Point mutations in a nanobody designed against an Enterococcus toxin domain

The starting design is a 119-residue nanobody (VHH) that cannot be placed with confidence on its target, a polymorphic toxin type 50 domain-containing protein from Enterococcus. All structures and outcomes here are computed predictions, assessed at the binding interface, and none is measured.

Target sequence: MKDFRYDNKYDNIRSKINAEKFNRHIRGTKEYEAYLARGTRTGQAPSYLTISAKKAQQLISENVKDFNIAKQRIDFGSNIGYYVDQKTGKTQATTVGVVHVSKTGIHIVPTRPRGG

Starting binder sequence: QLQLVESGGGLVQAGGSLRLSCTASGRFDVAGWFRQGPGKEREFVALIDLYDGDTYYADSVKGRFTISRDNAKNTLYLQMNSLKSEDTAVYYCAASFDPSAPGDEYNYWGKGTRVTVSS

A model of the two together, with the target as the first chain:
Amino acid sequence: MKDFRYDNKYDNIRSKINAEKFNRHIRGTKEYEAYLARGTRTGQAPSYLTISAKKAQQLISENVKDFNIAKQRIDFGSNIGYYVDQKTGKTQATTVGVVHVSKTGIHIVPTRPRGG
Amino acid sequence: QLQLVESGGGLVQAGGSLRLSCTASGRFDVAGWFRQGPGKEREFVALIDLYDGDTYYADSVKGRFTISRDNAKNTLYLQMNSLKSEDTAVYYCAASFDPSAPGDEYNYWGKGTRVTVSS
Repeated sequence: MKDFRYDNKYDNIRSKINAEKFNRHIRGTKEYEAYLARGTRTGQAPSYLTISAKKAQQLISENVKDFNIAKQRIDFGSNIGYYVDQKTGKTQATTVGVVHVSKTGIHIVPTRPRGG
Repeated sequence: QLQLVESGGGLVQAGGSLRLSCTASGRFDVAGWFRQGPGKEREFVALIDLYDGDTYYADSVKGRFTISRDNAKNTLYLQMNSLKSEDTAVYYCAASFDPSAPGDEYNYWGKGTRVTVSS
């Protein structure tokens, strides 16, 4: 079995948005349409962002302190898009996202609003 | 309803290895491993997104643990190497249909398999 690991340390790669993963949550992109067409087991659409990649990168830079954390829930304090409840299909505007850090970059997925 | 069954736990010496398995009764979008040590809260260990195969790890296990999947067997694995006493815990397989779900929002959980790492 071959271990997967980085031999080159590009910490800025982990702080940079992965465009494909970002676009998977931007309505109207080919990535979003492919993700939607895959279909969830629930039949619900994925949560989606309403901010640009530039704005998302800015929010990440301002709010993420440790890029070694693989998944962290962050309240960005401003509307970032819509959470789609996978049980009910109910859609809610949210300021809260989960920041995903992988070996290929970072992206934000909207999640349940505070209090909701 | 998705059902998850873990296996492969046991007693192992520090520095040793174990491989955990989790067999699912159906399809899911993201799955991972969580653990609960004695007197501690349940914590995230590793995750795999089944759309793109990307993997995510807690800092405490990076470089030592590997999550993987065998699609033909509908089975999730956790290979645990270089085990330490602090890895002693009940390990849970969990799944979600929402890849953004944090660990406390996963809806489908196995019953757990116990791992004890002795000094």

Residues are numbered sequentially along each chain, not by an antibody scheme, and the binder's variable loops are called CDR1, CDR2 and CDR3. Each trial makes one binder mutation in the running best, initially the starting design, and is compared with it.

Trial 1 makes P99H, replacing a CDR3 proline whose contacts are unknown. What happens to predicted binding with P99H is that it goes down. The variant has no reliable placement either, so contacts cannot explain this, although losing proline's rigid ring may loosen the loop. Proline stays.

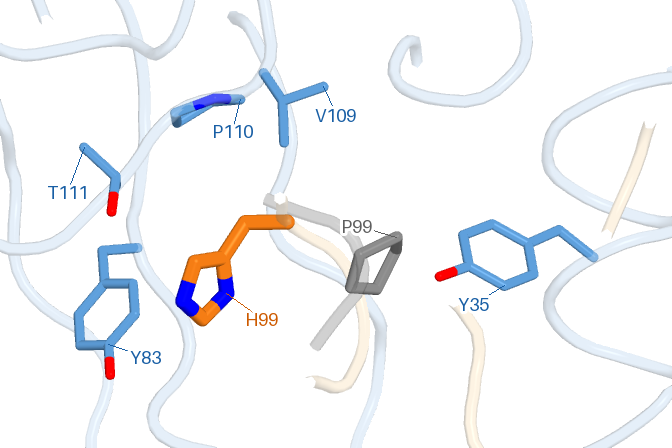
P99H, with the old side chain in gray, the new one in orange, and target Y35, Y83, V109, P110 and T111 in blue. The close-ups each come from a single predicted structure, whose polar contacts are dashed; a bond that most other predictions lack is treated as absent in the text.

Trial 2, N107D, turns a CDR3 amide with no assignable partner into an acid of similar shape. Once this variant is adopted, the binder is predicted to hold the target more loosely. Its position remains uncertain, leaving the cost of the added charge unexplained, and the mutation is dropped.

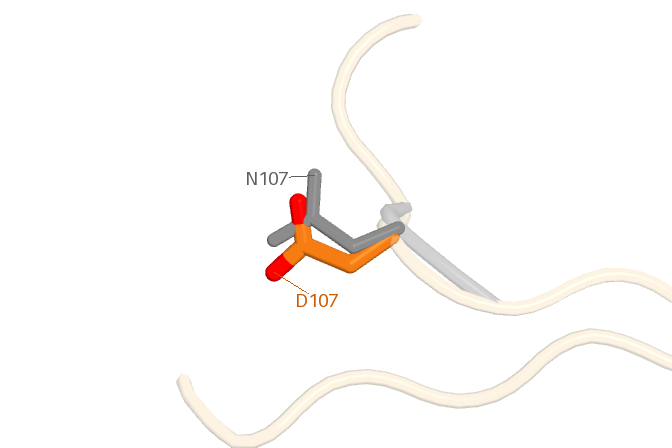
N107D, with the old binder laid onto the new pose and no target residue near enough to draw.

Trial 3 exchanges a CDR3 glutamate, its contacts also undefined, for hydrophobic leucine. If E105L is engineered into this binder, the target is expected to find it a looser partner. No dependable pose emerges. An acid may simply suit this lysine- and arginine-rich target better, and E105 is retained.

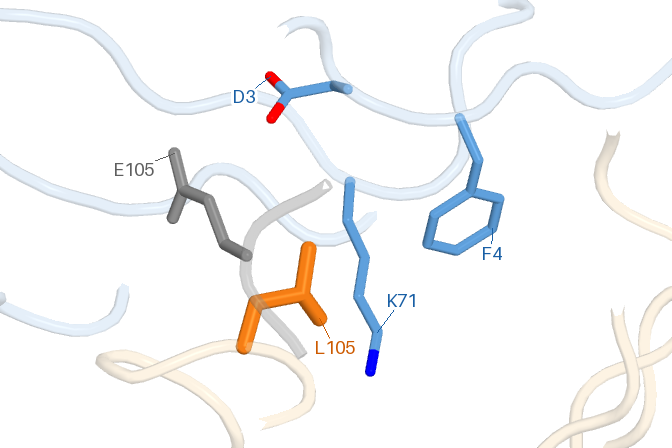
E105L near target D3, F4 and K71, with the old binder laid onto the new pose.

Trial 4 puts glutamate in place of a CDR2 tyrosine that has no established contacts. Should the binder carry Y51E, its predicted affinity for the target will fall. The complex is still unresolved, but the result suggests that negative charge cannot stand in for an aromatic ring here. Tyrosine is kept.

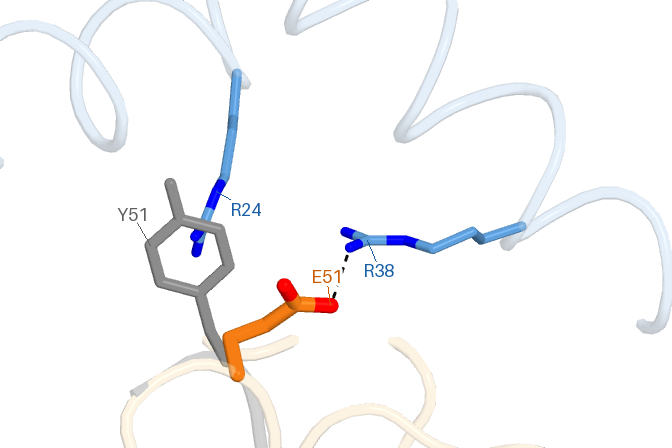
Y51E near target R24 and R38, with the old binder laid onto the new pose.

Trial 5, Y56H, alters a tyrosine just past CDR2, whose partners cannot be assigned. Relative to the running best, Y56H seems in the model to disfavor complex formation. Histidine is smaller and more polar, so hydrophobic surface may matter here, though there is no trustworthy pose to check this against. The mutation is discarded.

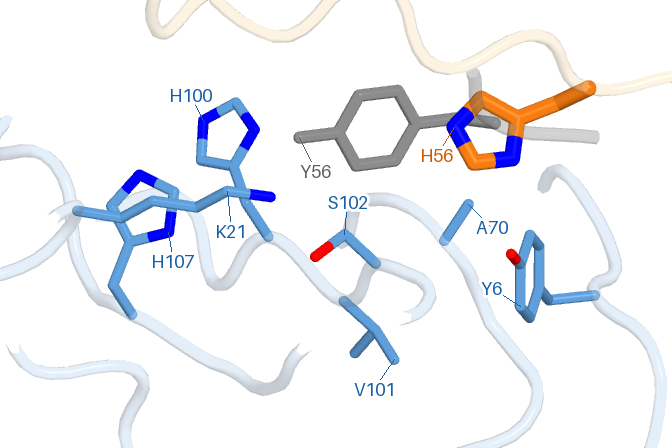
Y56H among target residues including Y6, K21, A70, H100 and S102.

For trial 6, consider D98L, which removes a CDR3 acid with unknown contacts. Relative to the running best, computed affinity is lowered. The binder again finds no definite position, and the cause is unclear. Aspartate remains.

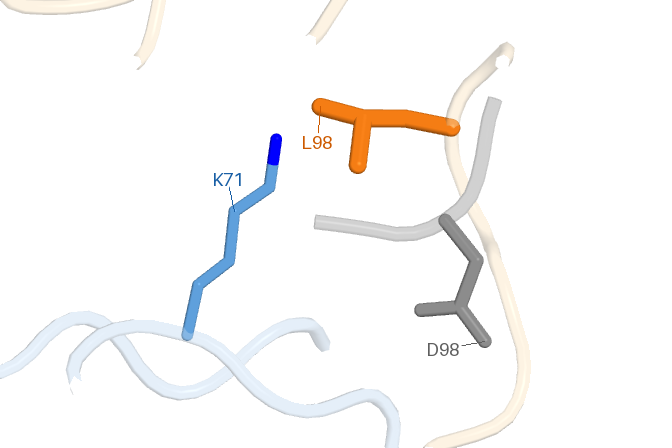
D98L near target K71, with the old binder laid onto the new pose.

Trial 7, F97L, trades a CDR3 aromatic ring with no defined partner for a smaller, branched side chain. What happens to predicted binding is that it stays roughly put. Neither design docks convincingly, so the comparison says little about what this position needs at an interface. F97 is kept.

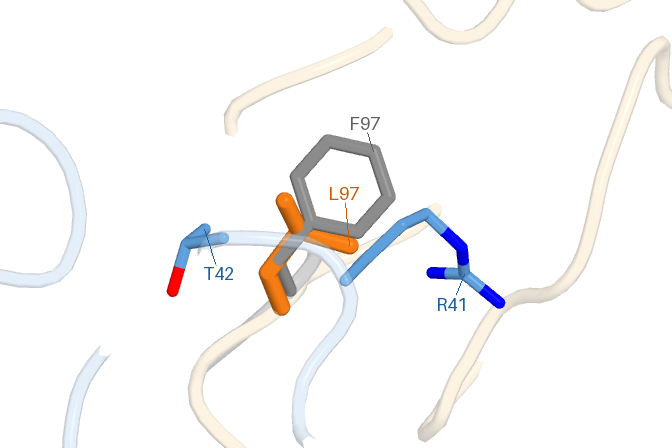
F97L beside target R41 and T42.

Trial 8, D29A, trims a CDR1 aspartate, its contacts likewise unknown, to a methyl group. Once this variant is adopted, the binder is predicted to bind the target far more tightly. It now has a defined pose, in which A29 only grazes target R38 and T40. Such light contact suggests that the gain comes from removing aspartate, which may distort the loop or be costly to strip of water, even with an arginine nearby. The D29A variant becomes the running best.

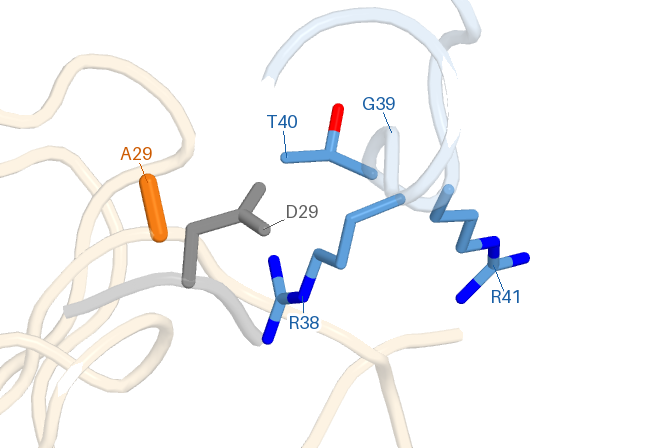
D29A beside target R38, G39, T40 and R41.

Trial 9 makes R27Y in CDR1. Binder R27 lies against target R38 and T40 and hydrogen bonds to the R38 backbone, at the price of bringing like charges together; its main chain also bonds to that of target R41. If R27Y is engineered in, the target is expected to find the binder an essentially unchanged partner. The pose shifts, and tyrosine rests on target R41. New packing and relief of repulsion may offset the lost hydrogen bonds. R27 stays.

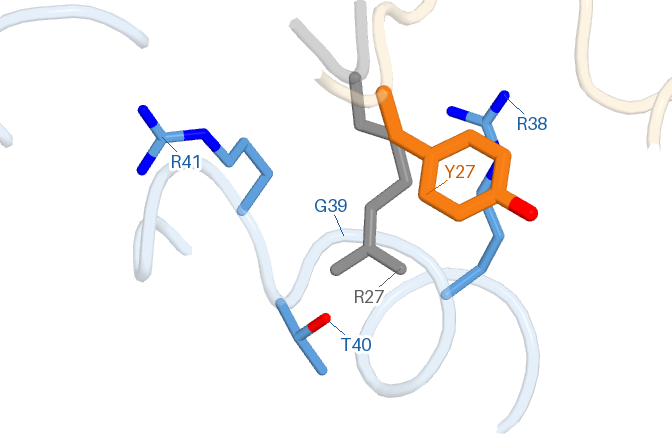
R27Y alongside target R38, G39, T40 and R41.

Trial 10, S100Y, enlarges a CDR3 serine that sits against target V98. Should the binder carry S100Y, its predicted affinity will fall sharply. The variant can no longer be placed reliably, plausibly because the ring does not fit where serine meets the target strand. Serine is retained.

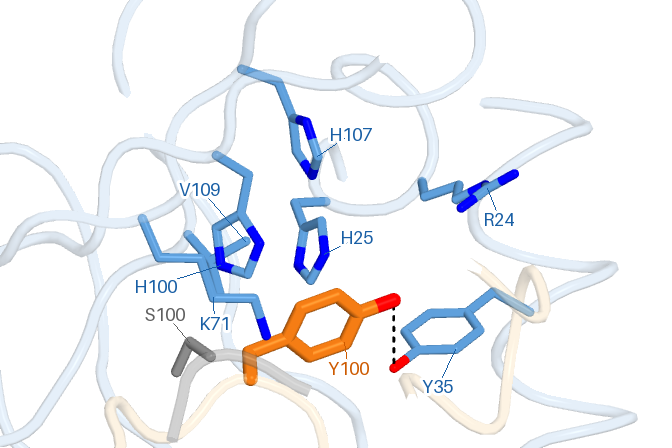
S100Y among target residues including R24, H25, Y35, H100 and V109.

Trial 11, R27Q, returns to the binder arginine that engages target R38, T40 and R41. Relative to the running best, R27Q seems in the model to disfavor complex formation. Glutamine makes no lasting contact, and binder L2 and F97 both lose their packing against target R41. Since tyrosine is tolerated, position 27 probably depends more on side-chain size than on positive charge. The mutation is dropped.

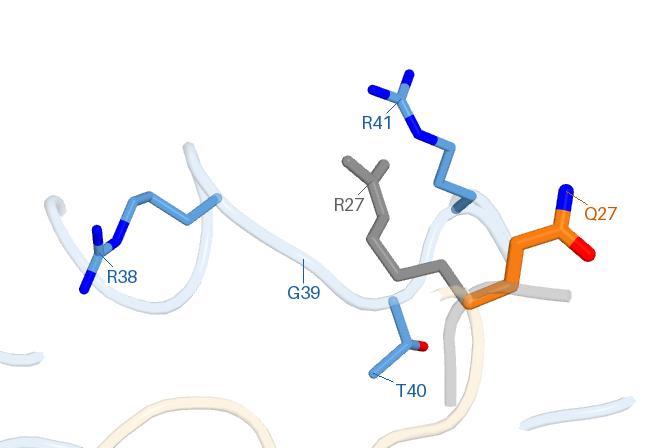
R27Q alongside target R38, G39, T40 and R41.

For trial 12, consider V30T, which introduces a hydroxyl at a CDR1 position with no persistent target contact. Computed affinity is neither appreciably raised nor lowered. Threonine brushes target K71, and binder S100 gains a hydrogen bond to target T111. These additions apparently count for little, perhaps because such a bond only replaces one to water. V30 remains.

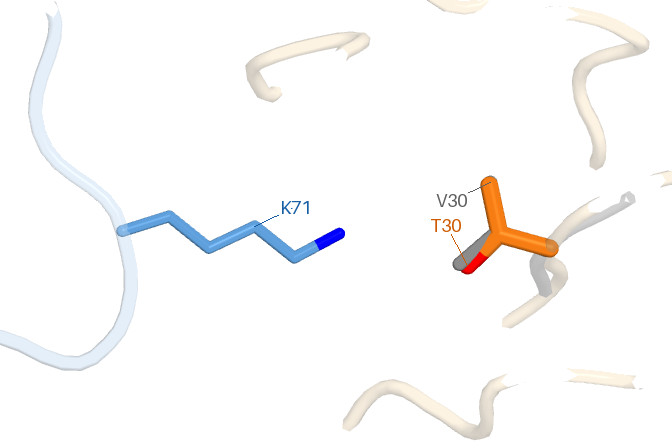
V30T near target K71.

Trial 13, F28W, enlarges a CDR1 residue whose backbone hydrogen bonds to target R38. What happens to predicted binding with F28W is that it goes down steeply, and the pose becomes uncertain. Because the original contact uses the main chain, the effect is probably indirect: phenylalanine may support a loop shape that the bulkier indole disturbs. F28 is kept.

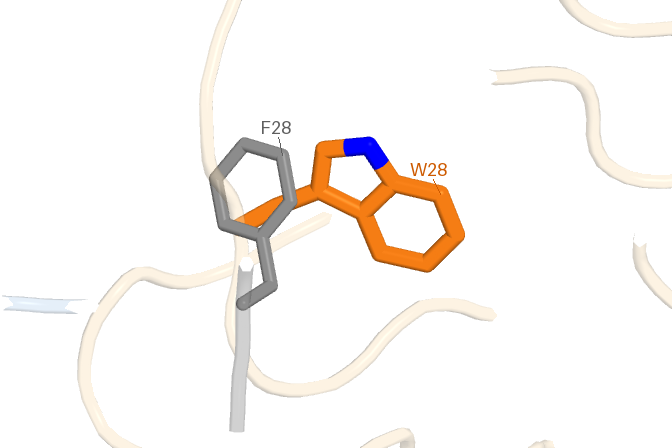
F28W, with no target residue near enough to draw.

Trial 14 tests F97L again, now in the D29A background, where the ring lies against target T40, R41 and T42. Once this variant is adopted, the binder is predicted to bind more loosely. Leucine reaches only T42, and binder L2 lets go of target R41. Binder R27 loses its contact with target T40 and its main-chain bond to R41, settling instead against that like-charged arginine. The ring appears to organize this patch, a role that may go unseen in trial 7 for lack of a settled pose. Phenylalanine stays.

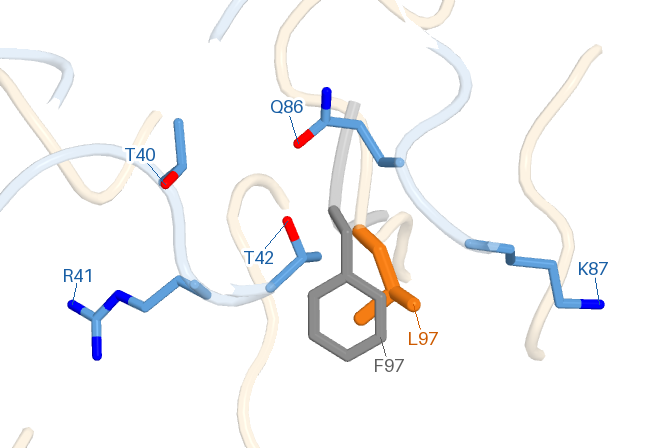
F97L with target T40, R41, T42, Q86 and K87.

Trial 15, S100Q, gives a longer polar side chain to the binder position that touches target V98. If S100Q is engineered in, the target is expected to find the binder a much looser partner. A dependable pose is again lost. Flexible glutamine fares like aromatic tyrosine, which points to limited room as the shared cause. S100 is retained.

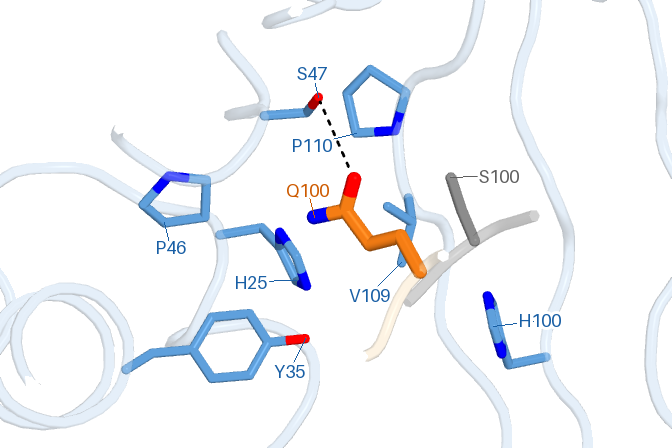
S100Q among target residues including H25, Y35, H100, V109 and P110.

Trial 16, Y108V, shrinks a tyrosine at the end of CDR3 that makes no consistent target contact. Should the binder carry Y108V, its predicted affinity will fall. Valine makes none either, so contacts do not explain the loss; tyrosine may brace the base of the loop. The mutation is discarded.

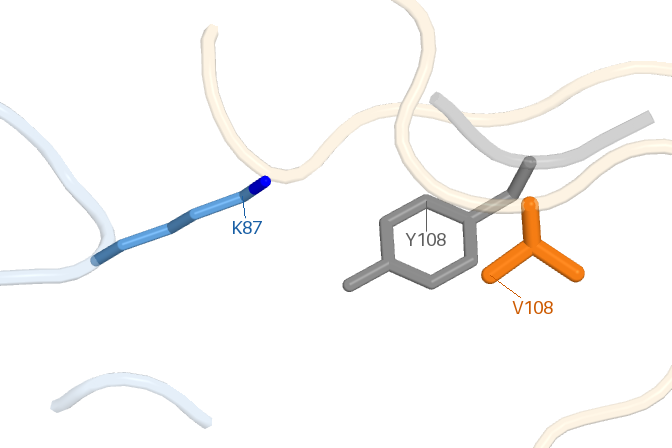
Y108V near target K87.

Trial 17, P102L, replaces a CDR3 proline that has no stable hold on the target. Relative to the running best, P102L seems in the model to favor complex formation. Leucine leans on target K71, while binder D54 loses a hydrogen bond to target S102. Nonpolar contact with the lysine's hydrocarbon stem may outweigh that loss, and a freer backbone could also help. P102L joins D29A in the running best.

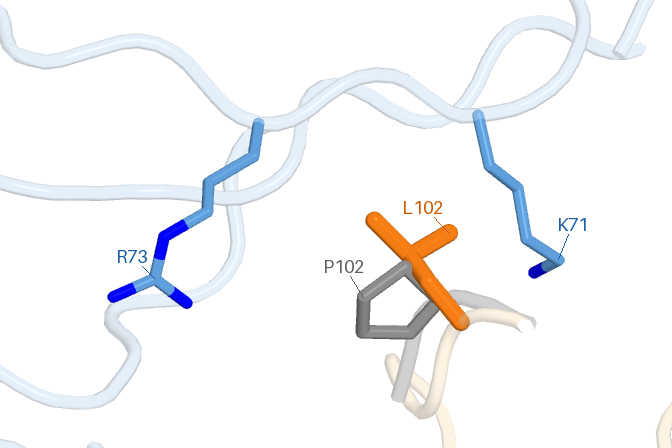
P102L beside target K71 and R73.

For trial 18, consider Y56I, at a binder tyrosine that now rests against target A70 and K71. Relative to the running best, computed affinity is raised. Isoleucine keeps both partners, the pose shifts, and binder K62 gains a salt bridge to target D7. A compact hydrophobic group may let the binder seat better. Smaller size alone seems insufficient given the loss with histidine, although that comes from a different background. Y56I is carried forward.

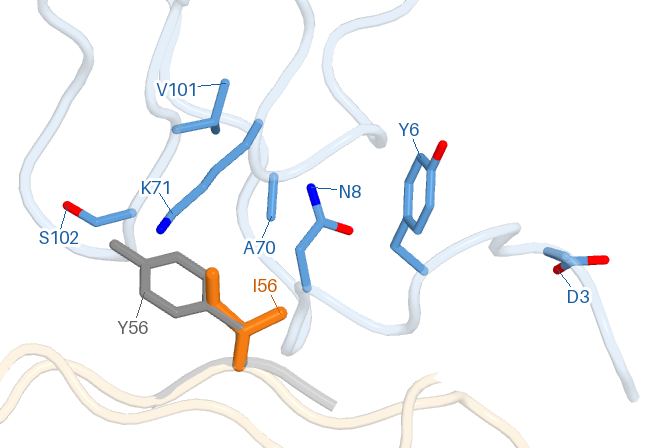
Y56I among target residues including Y6, A70, K71 and S102.

The overall best design combines D29A, P102L and Y56I. It is predicted to bind far better than the start, and its interface is modelled with confidence.

Final binder sequence: QLQLVESGGGLVQAGGSLRLSCTASGRFAVAGWFRQGPGKEREFVALIDLYDGDTIYADSVKGRFTISRDNAKNTLYLQMNSLKSEDTAVYYCAASFDPSALGDEYNYWGKGTRVTVSS

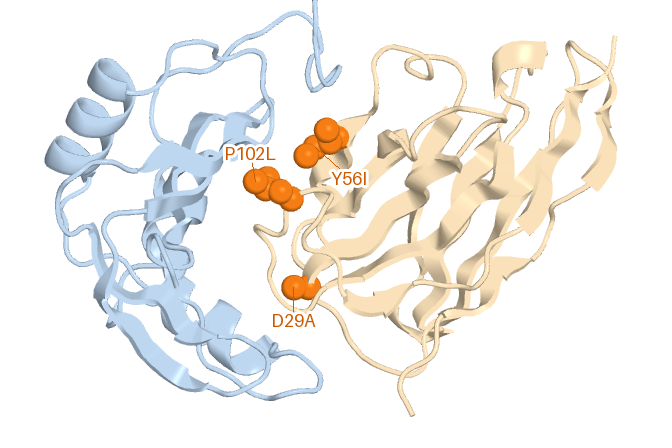
The whole final complex, with the target in pale blue, the binder in pale orange, and the side chains changed by D29A, Y56I and P102L as orange spheres.

For this target, the predictions favor a binder that meets basic residues with both acids and packing surface. Binder D52 forms salt bridges with target K21 and R24, D54 with target K21, and E105 with target R73 and R112, while binder K62 pairs with target D7. Aromatic binder Y51 lies against target R24, Y35 and R38. Aliphatic side chains are favored around target K71, where binder I56 also reaches A70 and binder L102 also reaches R73. The backbone of binder P99 hydrogen bonds to the same lysine.

Along target R38 to T42, the predictions favor phenylalanine at binder position 97, a large side chain such as arginine or tyrosine at 27, and alanine over aspartate at 29. Binder position 100 appears to need a small residue, with serine fitting against target V98 and hydrogen bonding to target H100.

The predictions argue most strongly against aspartate at binder position 29, bulk at 100 and tryptophan at 28. They also discourage shrinking binder F97 or Y108 and, in the starting background, the mutations P99H, D98L and E105L. Nor do they favor adding acid merely because the target is basic, since Y51E and N107D both lower predicted binding.